# Nanobody side chains at the surface of the UngA' carrier domain

The site on the carrier domain of the nonribosomal peptide synthetase UngA', from Aspergillus campestris, posed a mixed chemical problem. Its helices and loops placed leucine and valine side chains among charged groups, so a binder had to cover nonpolar surface without leaving polar atoms short of partners.

Target sequence: APATASEQRLQKLWATVLERETSSISADDSFLRIGGDSIGAIRLAQLAADHGLMLTVATIFKSPTLCDMAQTLKVES

Starting nanobody: DVQLQASGGGSVQAGGSLRLSCVASQNLDDFITLGWYRQVPGSQRERVALIVFDLIGYAGSVEGRFTISRDNAKNSIYLQMNNLKPEDSAVYYCRAKDDGEYWGQGTQVTVSS

Predicted starting complex, target first:
Amino acid sequence: APATASEQRLQKLWATVLERETSSISADDSFLRIGGDSIGAIRLAQLAADHGLMLTVATIFKSPTLCDMAQTLKVES
Amino acid sequence: DVQLQASGGGSVQAGGSLRLSCVASQNLDDFITLGWYRQVPGSQRERVALIVFDLIGYAGSVEGRFTISRDNAKNSIYLQMNNLKPEDSAVYYCRAKDDGEYWGQGTQVTVSS
Repeated sequence: APATASEQRLQKLWATVLERETSSISADDSFLRIGGDSIGAIRLAQLAADHGLMLTVATIFKSPTLCDMAQTLKVES
Repeated sequence: DVQLQASGGGSVQAGGSLRLSCVASQNLDDFITLGWYRQVPGSQRERVALIVFDLIGYAGSVEGRFTISRDNAKNSIYLQMNNLKPEDSAVYYCRAKDDGEYWGQGTQVTVSS
């Protein structure tokens, strides 16, 4: 289960992109293993950018679990 | 639907301070992104300060001088602006975003040298 506020809120963004219930996503789930693909990664990066977060497709592939990805998040300057 | 009411602008001399407020018509936890933007006539709105989830970020030009904060009990977002410079003069807009995007009406800040 997500442990931090950032993990919990990132879970909501994942749910939107993956078209899944937020509650079905665990902190150790991998975006790429639960239905995310290259197109989904692009959509997630775009959604994050719309909210002012720095999250690239490269970061999504490098840190694909919810918990690891949440640790990479920074607000754009 | 969602309404944001900005206030607190005014005229101040360089080096001075102002505190902007923005009251939302609903709980701030409904939104992923809360922030302040500013616009000089003829230019695009530029990002000043954001709260995204529990993360805060600032434009480089204001970092160390401006502080964004929130008070959930009052449904309010604040921007404390210290050590103001003439280049900070602009209309300041608050923004809240979830699936939709909502803007306040703006409040003018004028900093004279």

Every structure and outcome here reflects how a predictive model saw the interface, and none was measured in a laboratory. Numbering is sequential along each chain and follows no antibody scheme.

At the start, the binder's CDR1 loop met target Arg9, Leu13 and His51, while CDR2 reached from target Ala5 to Val75. CDR3 lay against target Asp50 and His51, and the binder's framework Arg47 formed a salt bridge with target Glu76.

## 1. Phe53→Pro

Binder Phe53, in CDR2, rested against target Arg9, Leu13 and Leu53. Replacing it with proline had a positive predicted effect, and the variant became the best design so far.

Pro53 touched target Ala5 and Arg9. Binder Ile32 gained packing against target Arg9 and Lys12, and its backbone hydrogen-bonded to that arginine. Binder Thr33 lost its bond to the target His51 backbone, and binder Val52 left target Leu53 and Val75. A smaller, more rigid residue may have let CDR1 settle closer to the helix.

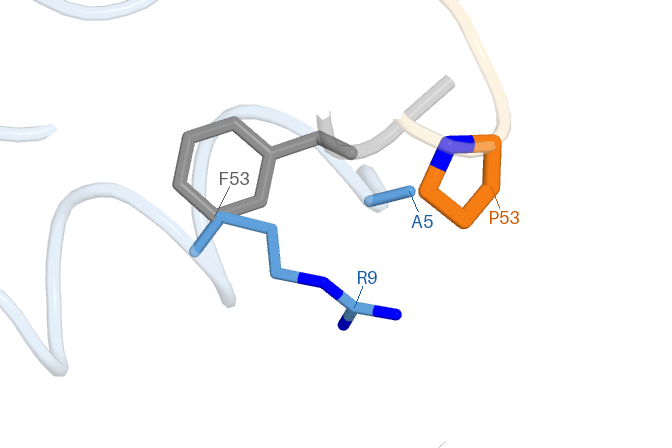
Phe53→Pro near target Ala5 and Arg9, with the old binder laid onto the new pose, the old side chain gray, the new one orange and target residues blue. Only one of the repeated predictions is pictured each time, with dashes for its possible hydrogen bonds; the text goes by what most predictions agree on, which may be fewer bonds.

## 2. Lys97→Arg

In CDR3, binder Lys97 lay against target Asp50 and His51. With arginine there, the modelled interaction got weaker, and lysine stayed. Arg97 kept both contacts and added a salt bridge to target Asp50, so the contacts did not explain the decline.

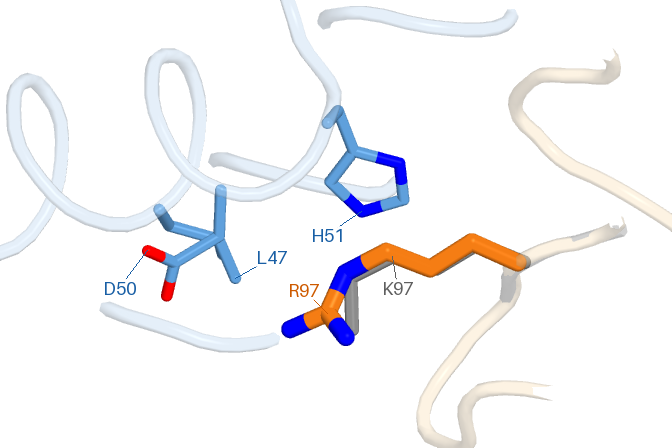
Lys97→Arg beside target Leu47, Asp50 and His51.

## 3. Phe31→Trp and Leu55→Trp

Tryptophan replaced both binder Phe31 in CDR1, whose backbone hydrogen-bonded to target Arg9, and binder Leu55 in CDR2, which covered target Leu73, Lys74 and Val75. By the model, this variant was far less likely to bind, and it was dropped. It could not be placed reliably on the target. Either bulky indole might have crowded its surroundings, but their effects could not be separated.

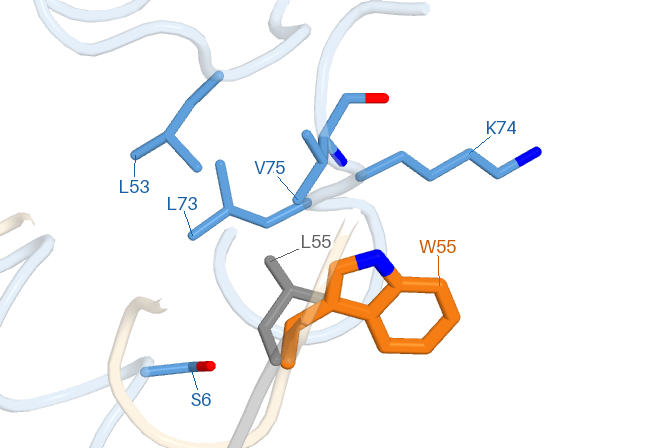
Leu55→Trp near target Leu73, Lys74 and Val75, with the variant laid onto the earlier design's pose.

## 4. Thr33→Arg

Binder Thr33, in CDR1, hydrogen-bonded to target His51 and nestled against both it and target Leu53. The predicted effect of arginine was strongly negative, so threonine remained. No dependable arrangement of the complex emerged. A long, charged side chain probably fitted poorly where a short one had met both a polar and a nonpolar neighbour.

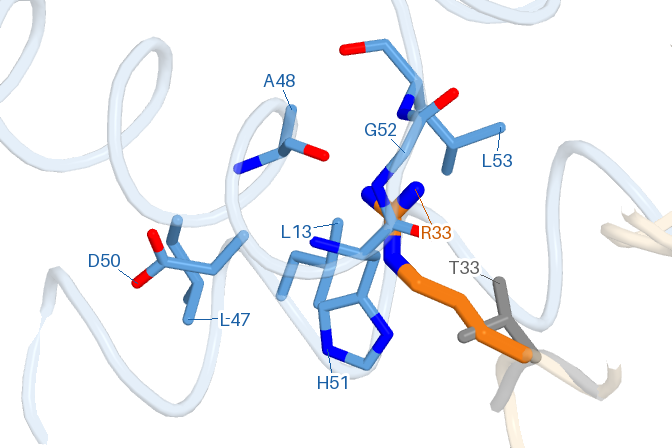
Thr33→Arg near target His51, Gly52 and Leu53, with the variant superimposed on the earlier design's pose.

## 5. Asp54→Leu and Leu55→Asn

Binder Asp54 sat against target Ala5 and Ser6, hydrogen-bonding to both backbones and to the serine side chain, while binder Leu55 lay along target Leu73 to Val75. Changing them to leucine and asparagine made the modelled interaction much weaker, and neither replacement was kept.

The binder's position became uncertain. A leucine side chain cannot accept hydrogen bonds, and asparagine offers less nonpolar surface than leucine, so either change could have contributed.

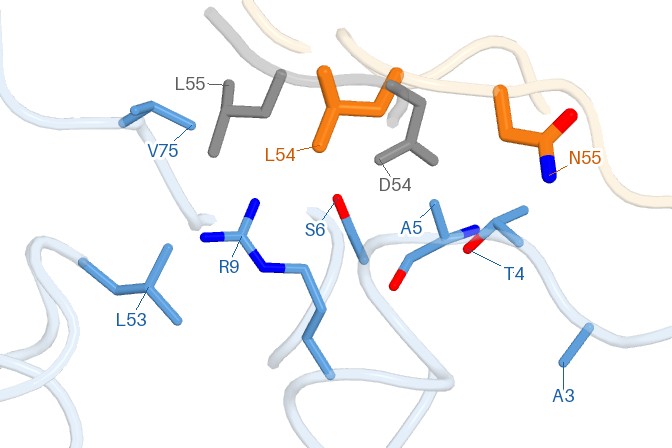
Asp54→Leu and Leu55→Asn with target Ala5, Ser6 and Val75.

## 6. Phe31→Asn

Asparagine took the place of binder Phe31, which reached target Arg9 through a backbone hydrogen bond. The model judged binding far less likely, and phenylalanine was retained. The variant had no trustworthy placement. Asparagine has the same backbone, so that bond alone did not explain the result; the ring may have supported the shape of CDR1.

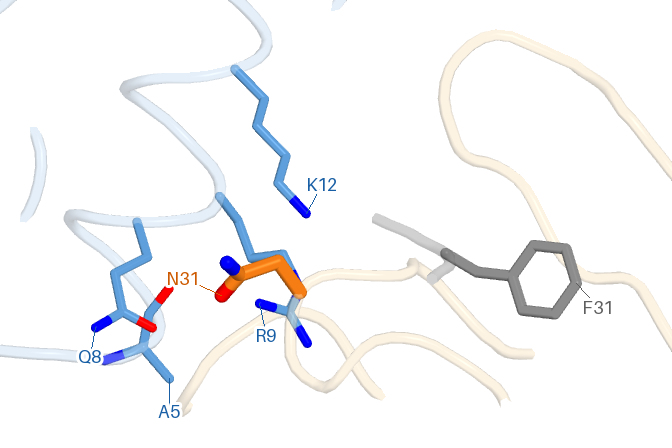
Phe31→Asn near target Gln8, Arg9 and Lys12, with the variant laid onto the earlier design's pose.

## 7. Leu50→Thr

Binder Leu50, in CDR2, leaned on the target's loop residues Gly52, Leu53 and Val75. Threonine had a large negative predicted effect and was discarded. The model settled on no convincing complex, perhaps because the shorter, more polar side chain could not cover this nonpolar patch.

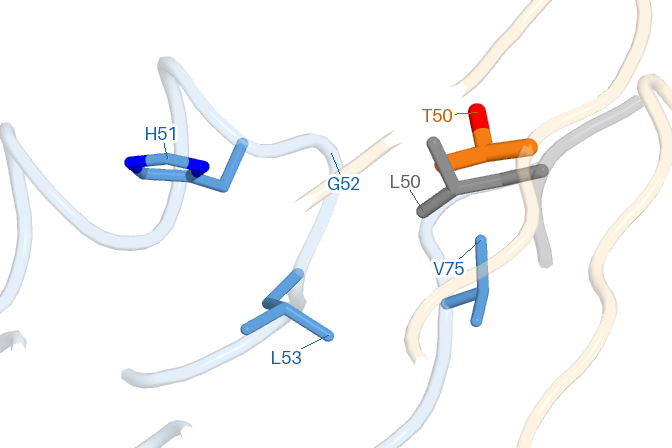
Leu50→Thr facing target Gly52, Leu53 and Val75.

## 8. Leu50→Lys and Asp54→Glu

This variant put lysine at binder Leu50, next to target Gly52, Leu53 and Val75, and glutamate at binder Asp54, the partner of target Ala5 and Ser6. The modelled interaction weakened sharply, leaving the best design so far unchanged.

No contacts could be assigned with confidence. Lysine may have brought charge onto nonpolar surface, and glutamate may have overshot the aspartate's hydrogen-bonding position, but neither was tried alone.

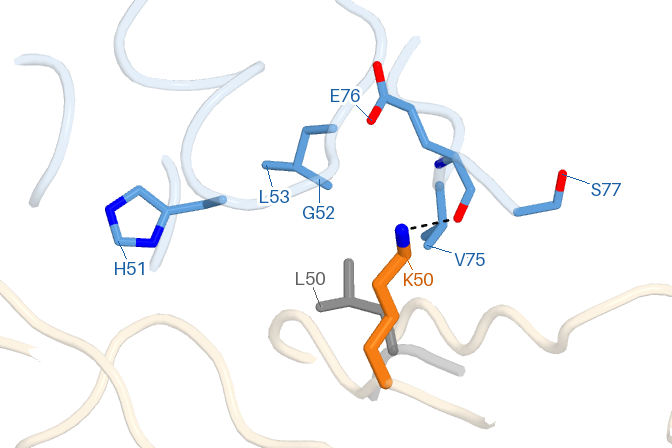
Leu50→Lys near target Gly52, Leu53, Val75 and Glu76.

## 9. Thr33→Ala

Binder Thr33, with its hydrogen bond to target His51 and its contact with target Leu53, was trimmed to alanine. Binding became much less likely by the model, and the replacement was not adopted. The binding geometry was left unresolved. Since both arginine and alanine fared badly, threonine's combination of a hydroxyl and modest bulk seemed to matter.

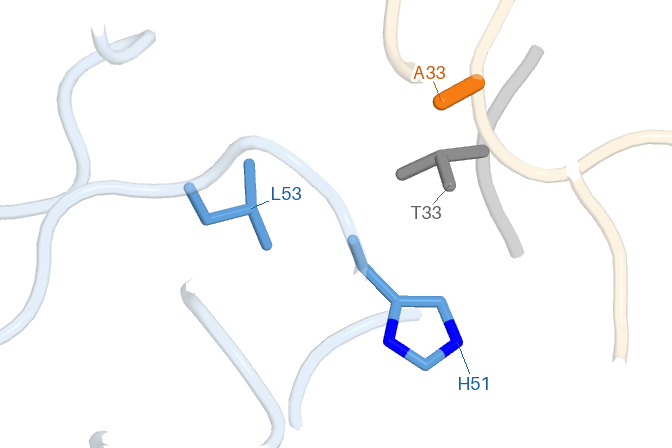
Thr33→Ala beside target His51 and Leu53.

## 10. Arg95→Ser

In CDR3, binder Arg95 donated a hydrogen bond to the backbone of target Asp50. For serine, the predicted effect was strongly negative, and arginine stayed. The model could not dock this variant with confidence. Serine can also donate a hydrogen bond, but it was probably too short to reach the same carbonyl.

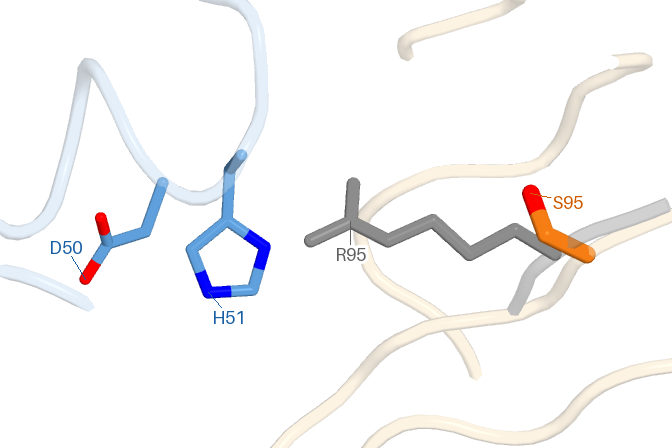
Arg95→Ser with target Asp50 and His51.

## 11. Asp54→Ser

Serine replaced binder Asp54, which hydrogen-bonded to target Ala5 and Ser6. The modelled interaction got far weaker, and aspartate was kept. No reliable pose was found. Backbone NH groups at the start of a helix lack partners within it, and a carboxylate plausibly satisfied them better than a short, neutral hydroxyl could.

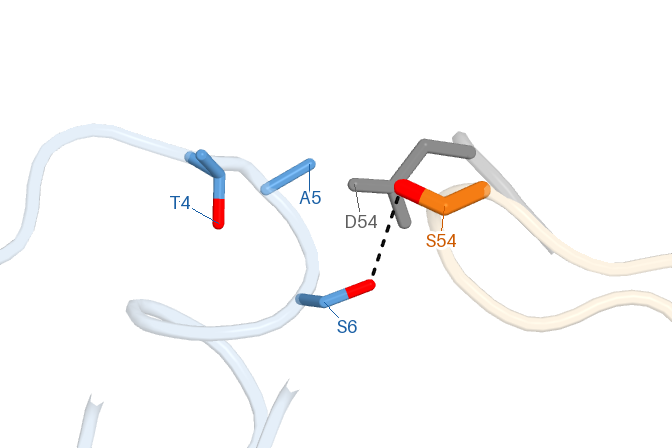
Asp54→Ser next to target Thr4, Ala5 and Ser6.

## 12. Val52→Phe

Binder Val52, in CDR2, touched only target Arg9 at this stage. With phenylalanine, the design was more likely to bind by the model, and it became the best design so far.

Phe52 contacted target Ser6, Arg9, Leu53 and Leu73, suggesting that the ring filled space between the helix and the loop leucines. The backbones of binder Asp29 and Asp54 gained hydrogen bonds to target Arg9 and Ser6, respectively. In exchange, binder Ile32 lost its backbone bond to target Arg9, binder Thr33 left target Leu53, and binder Asp54 no longer rested on target Ala5.

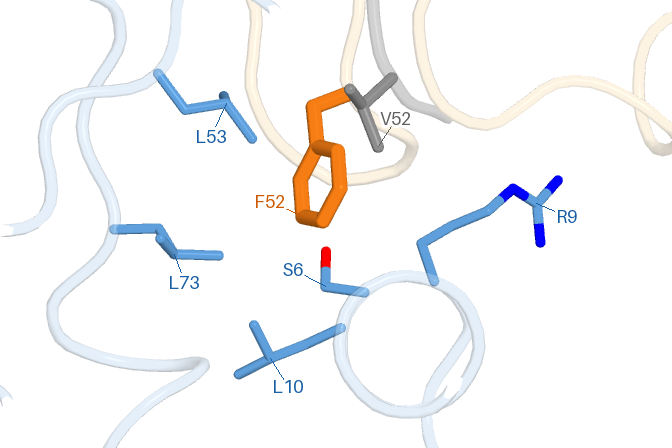
Val52→Phe among target Ser6, Arg9, Leu53 and Leu73.

## 13. Pro53→Thr and Leu55→Gln

Binder Pro53, against target Ala5 and Arg9, became threonine, and binder Leu55, along target Leu73 to Val75, became glutamine. The predicted effect was positive, and both replacements were carried forward.

Thr53 touched only target Ala5. Binder Gln55 stayed against target Lys74 and Val75 and hydrogen-bonded to the backbones of target Leu73 and Val75. Binder Thr33 regained target Leu53, while binder Arg47 lost its packing on target Glu76 and its bond to that residue's backbone. The bond from the binder Asp54 backbone to target Ser6 also disappeared. Glutamine's amide may have suited the exposed loop backbone, although the gain belonged to the pair.

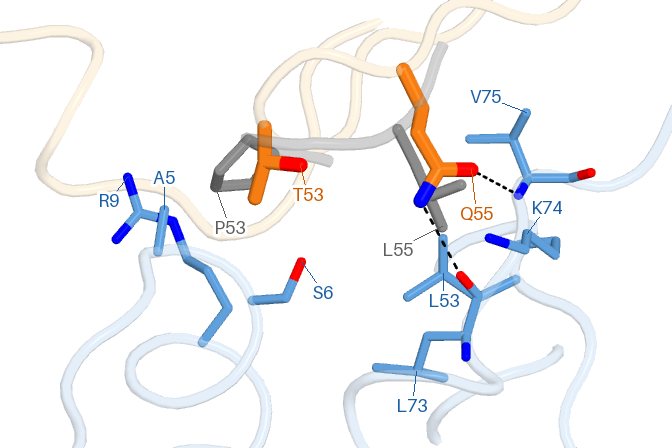
Leu55→Gln and Pro53→Thr with target Ala5, Leu73, Lys74 and Val75.

## 14. Ile32→Phe and Lys97→Tyr

Aromatic residues replaced binder Ile32, which sat among target Arg9, Lys12, Leu13 and His51, and binder Lys97, which bordered target Asp50 and His51. A much weaker modelled interaction followed, and the variant was set aside. Its placement was too uncertain to interpret. The phenyl ring may have crowded the helix, or losing lysine's charge near the target aspartate may have hurt.

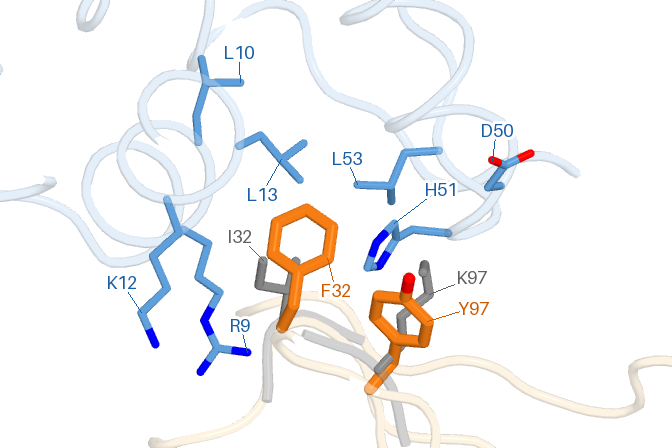
Ile32→Phe and Lys97→Tyr near target Arg9, Leu13, Asp50 and His51.

## 15. Arg95→Thr

Binder Arg95 by now hydrogen-bonded to the backbones of both target Asp50 and His51. Threonine made the design far less likely to bind, by the model, and was not kept.

Thr95 had no consistent contact with the target, and binder Lys97 came away from target Asp50 and His51. A new bond from the backbone of binder Asp98 to target His51 apparently did not compensate. Arginine's reach may have helped hold CDR3 against the helix end.

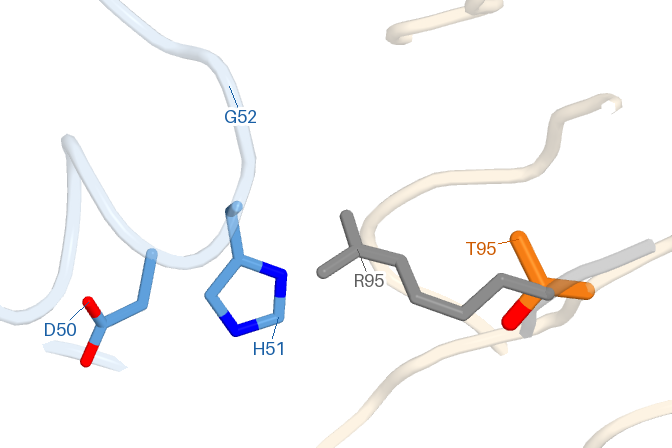
Arg95→Thr with target Asp50, His51 and Gly52.

## 16. Tyr58→His

Binder Tyr58, in CDR2, only grazed target Ser77. Histidine left the modelled interaction essentially unchanged, and tyrosine remained. His58 brushed the same serine, as might be expected of a peripheral position that contributed little with either ring.

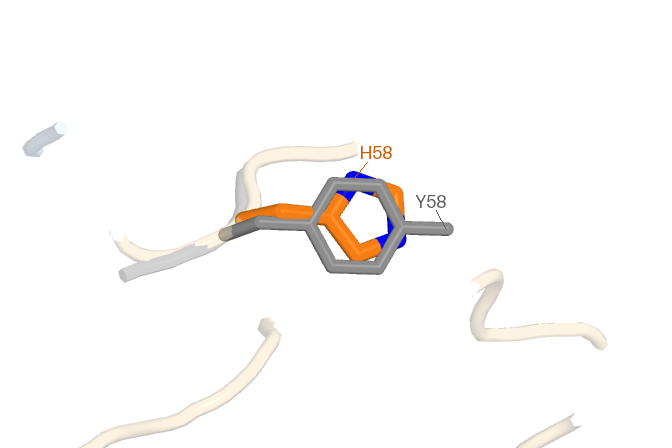
Tyr58→His, with no target residue close enough to be drawn.

## 17. Arg95→Asn

Asparagine replaced binder Arg95, the hydrogen-bond donor to the target backbone at Asp50 and His51. The predicted effect was large and negative, so the best design so far stood.

Asn95 found no lasting partner on the target, and binder Lys97 lost target Asp50. The backbone of binder Asp30 bonded to target Lys12, and binder Thr53 touched target Arg9, but binder Arg70 also brought a like charge near that arginine. As with serine and threonine, a short polar side chain seemed unable to span the gap.

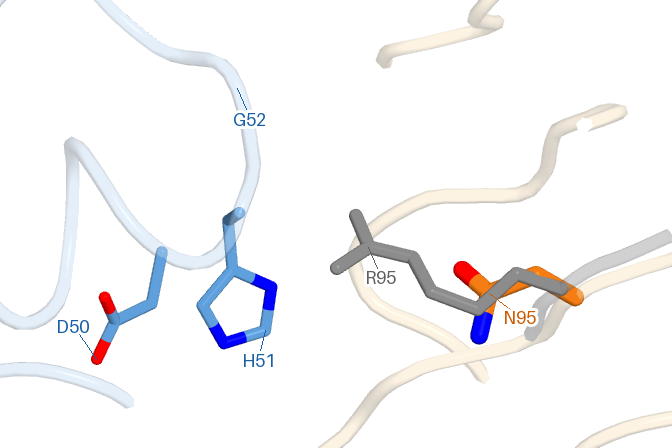
Arg95→Asn opposite target Asp50, His51 and Gly52.

## 18. Ile32→Leu and Thr53→Phe

Binder Ile32, in contact with target Arg9, Lys12, Leu13 and His51, became leucine, while binder Thr53, on target Ala5, became phenylalanine. The modelled interaction grew far weaker, and neither replacement was retained.

Leu32 kept its neighbours except target Lys12, and binder Phe53 spread over target Ala5, Ser6 and Arg9. Binder Phe52 lost target Ser6, and binder Asp29 lost its backbone bond to target Arg9. Adjacent rings may have competed for room, though the altered branching at binder position 32 could also have been responsible.

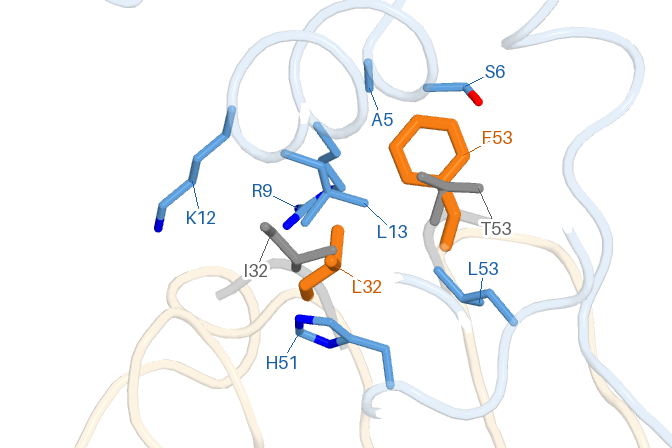
Ile32→Leu and Thr53→Phe with target Ala5, Ser6, Arg9, Lys12 and Leu13.

## The resulting design and what the predictions favored

The best design overall was variant 13, which differed from the start by Val52→Phe, Phe53→Thr (by way of proline) and Leu55→Gln. Its interface was predicted with confidence, and its modelled interaction was far stronger than the starting nanobody's.

Final sequence: DVQLQASGGGSVQAGGSLRLSCVASQNLDDFITLGWYRQVPGSQRERVALIFTDQIGYAGSVEGRFTISRDNAKNSIYLQMNNLKPEDSAVYYCRAKDDGEYWGQGTQVTVSS

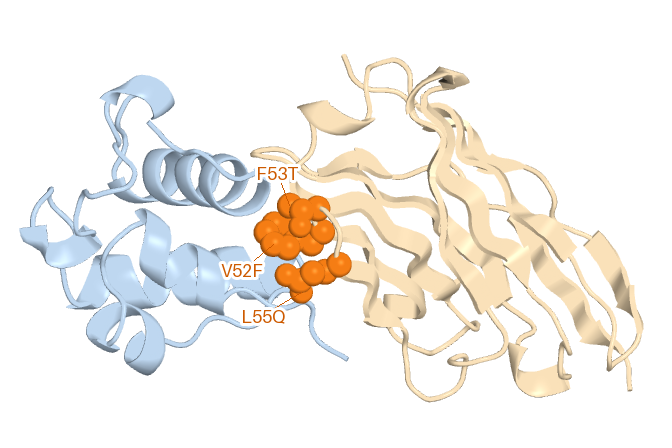
The whole final complex, with the target pale blue, the binder pale orange and the side chains that differ from the start as orange spheres.

In CDR2, the predictions favored an aromatic ring at binder position 52 to reach target Leu53 and Leu73, beside a compact proline or threonine at binder position 53. They preferred nonpolar leucine at binder position 50, over target Gly52 and Val75. Glutamine at binder position 55 bonded to the target's loop backbone, though it was only tried together with Thr53. Binder Asp54 outperformed serine at the helix start, but was not among the final design's main contacts.

In the other loops, the predictions favored keeping the binder's aromatic Phe31, its small hydroxyl-bearing Thr33 against target His51, and its long Arg95 for the backbone of target Asp50 and His51. Lysine was preferred to arginine at binder position 97. Binder Ile32 supplied branched nonpolar packing, though its replacements came only in pairs. The final contacts of binder Asp29, Arg47 and Asp99 with target Arg9, Glu76 and Thr16, respectively, went untested.

By the model, the changes to avoid were shortening binder Arg95, making binder Phe31 or Leu50 polar, and enlarging or trimming binder Thr33. Added bulk was favored only at binder position 52, where there appeared to be nonpolar space to fill.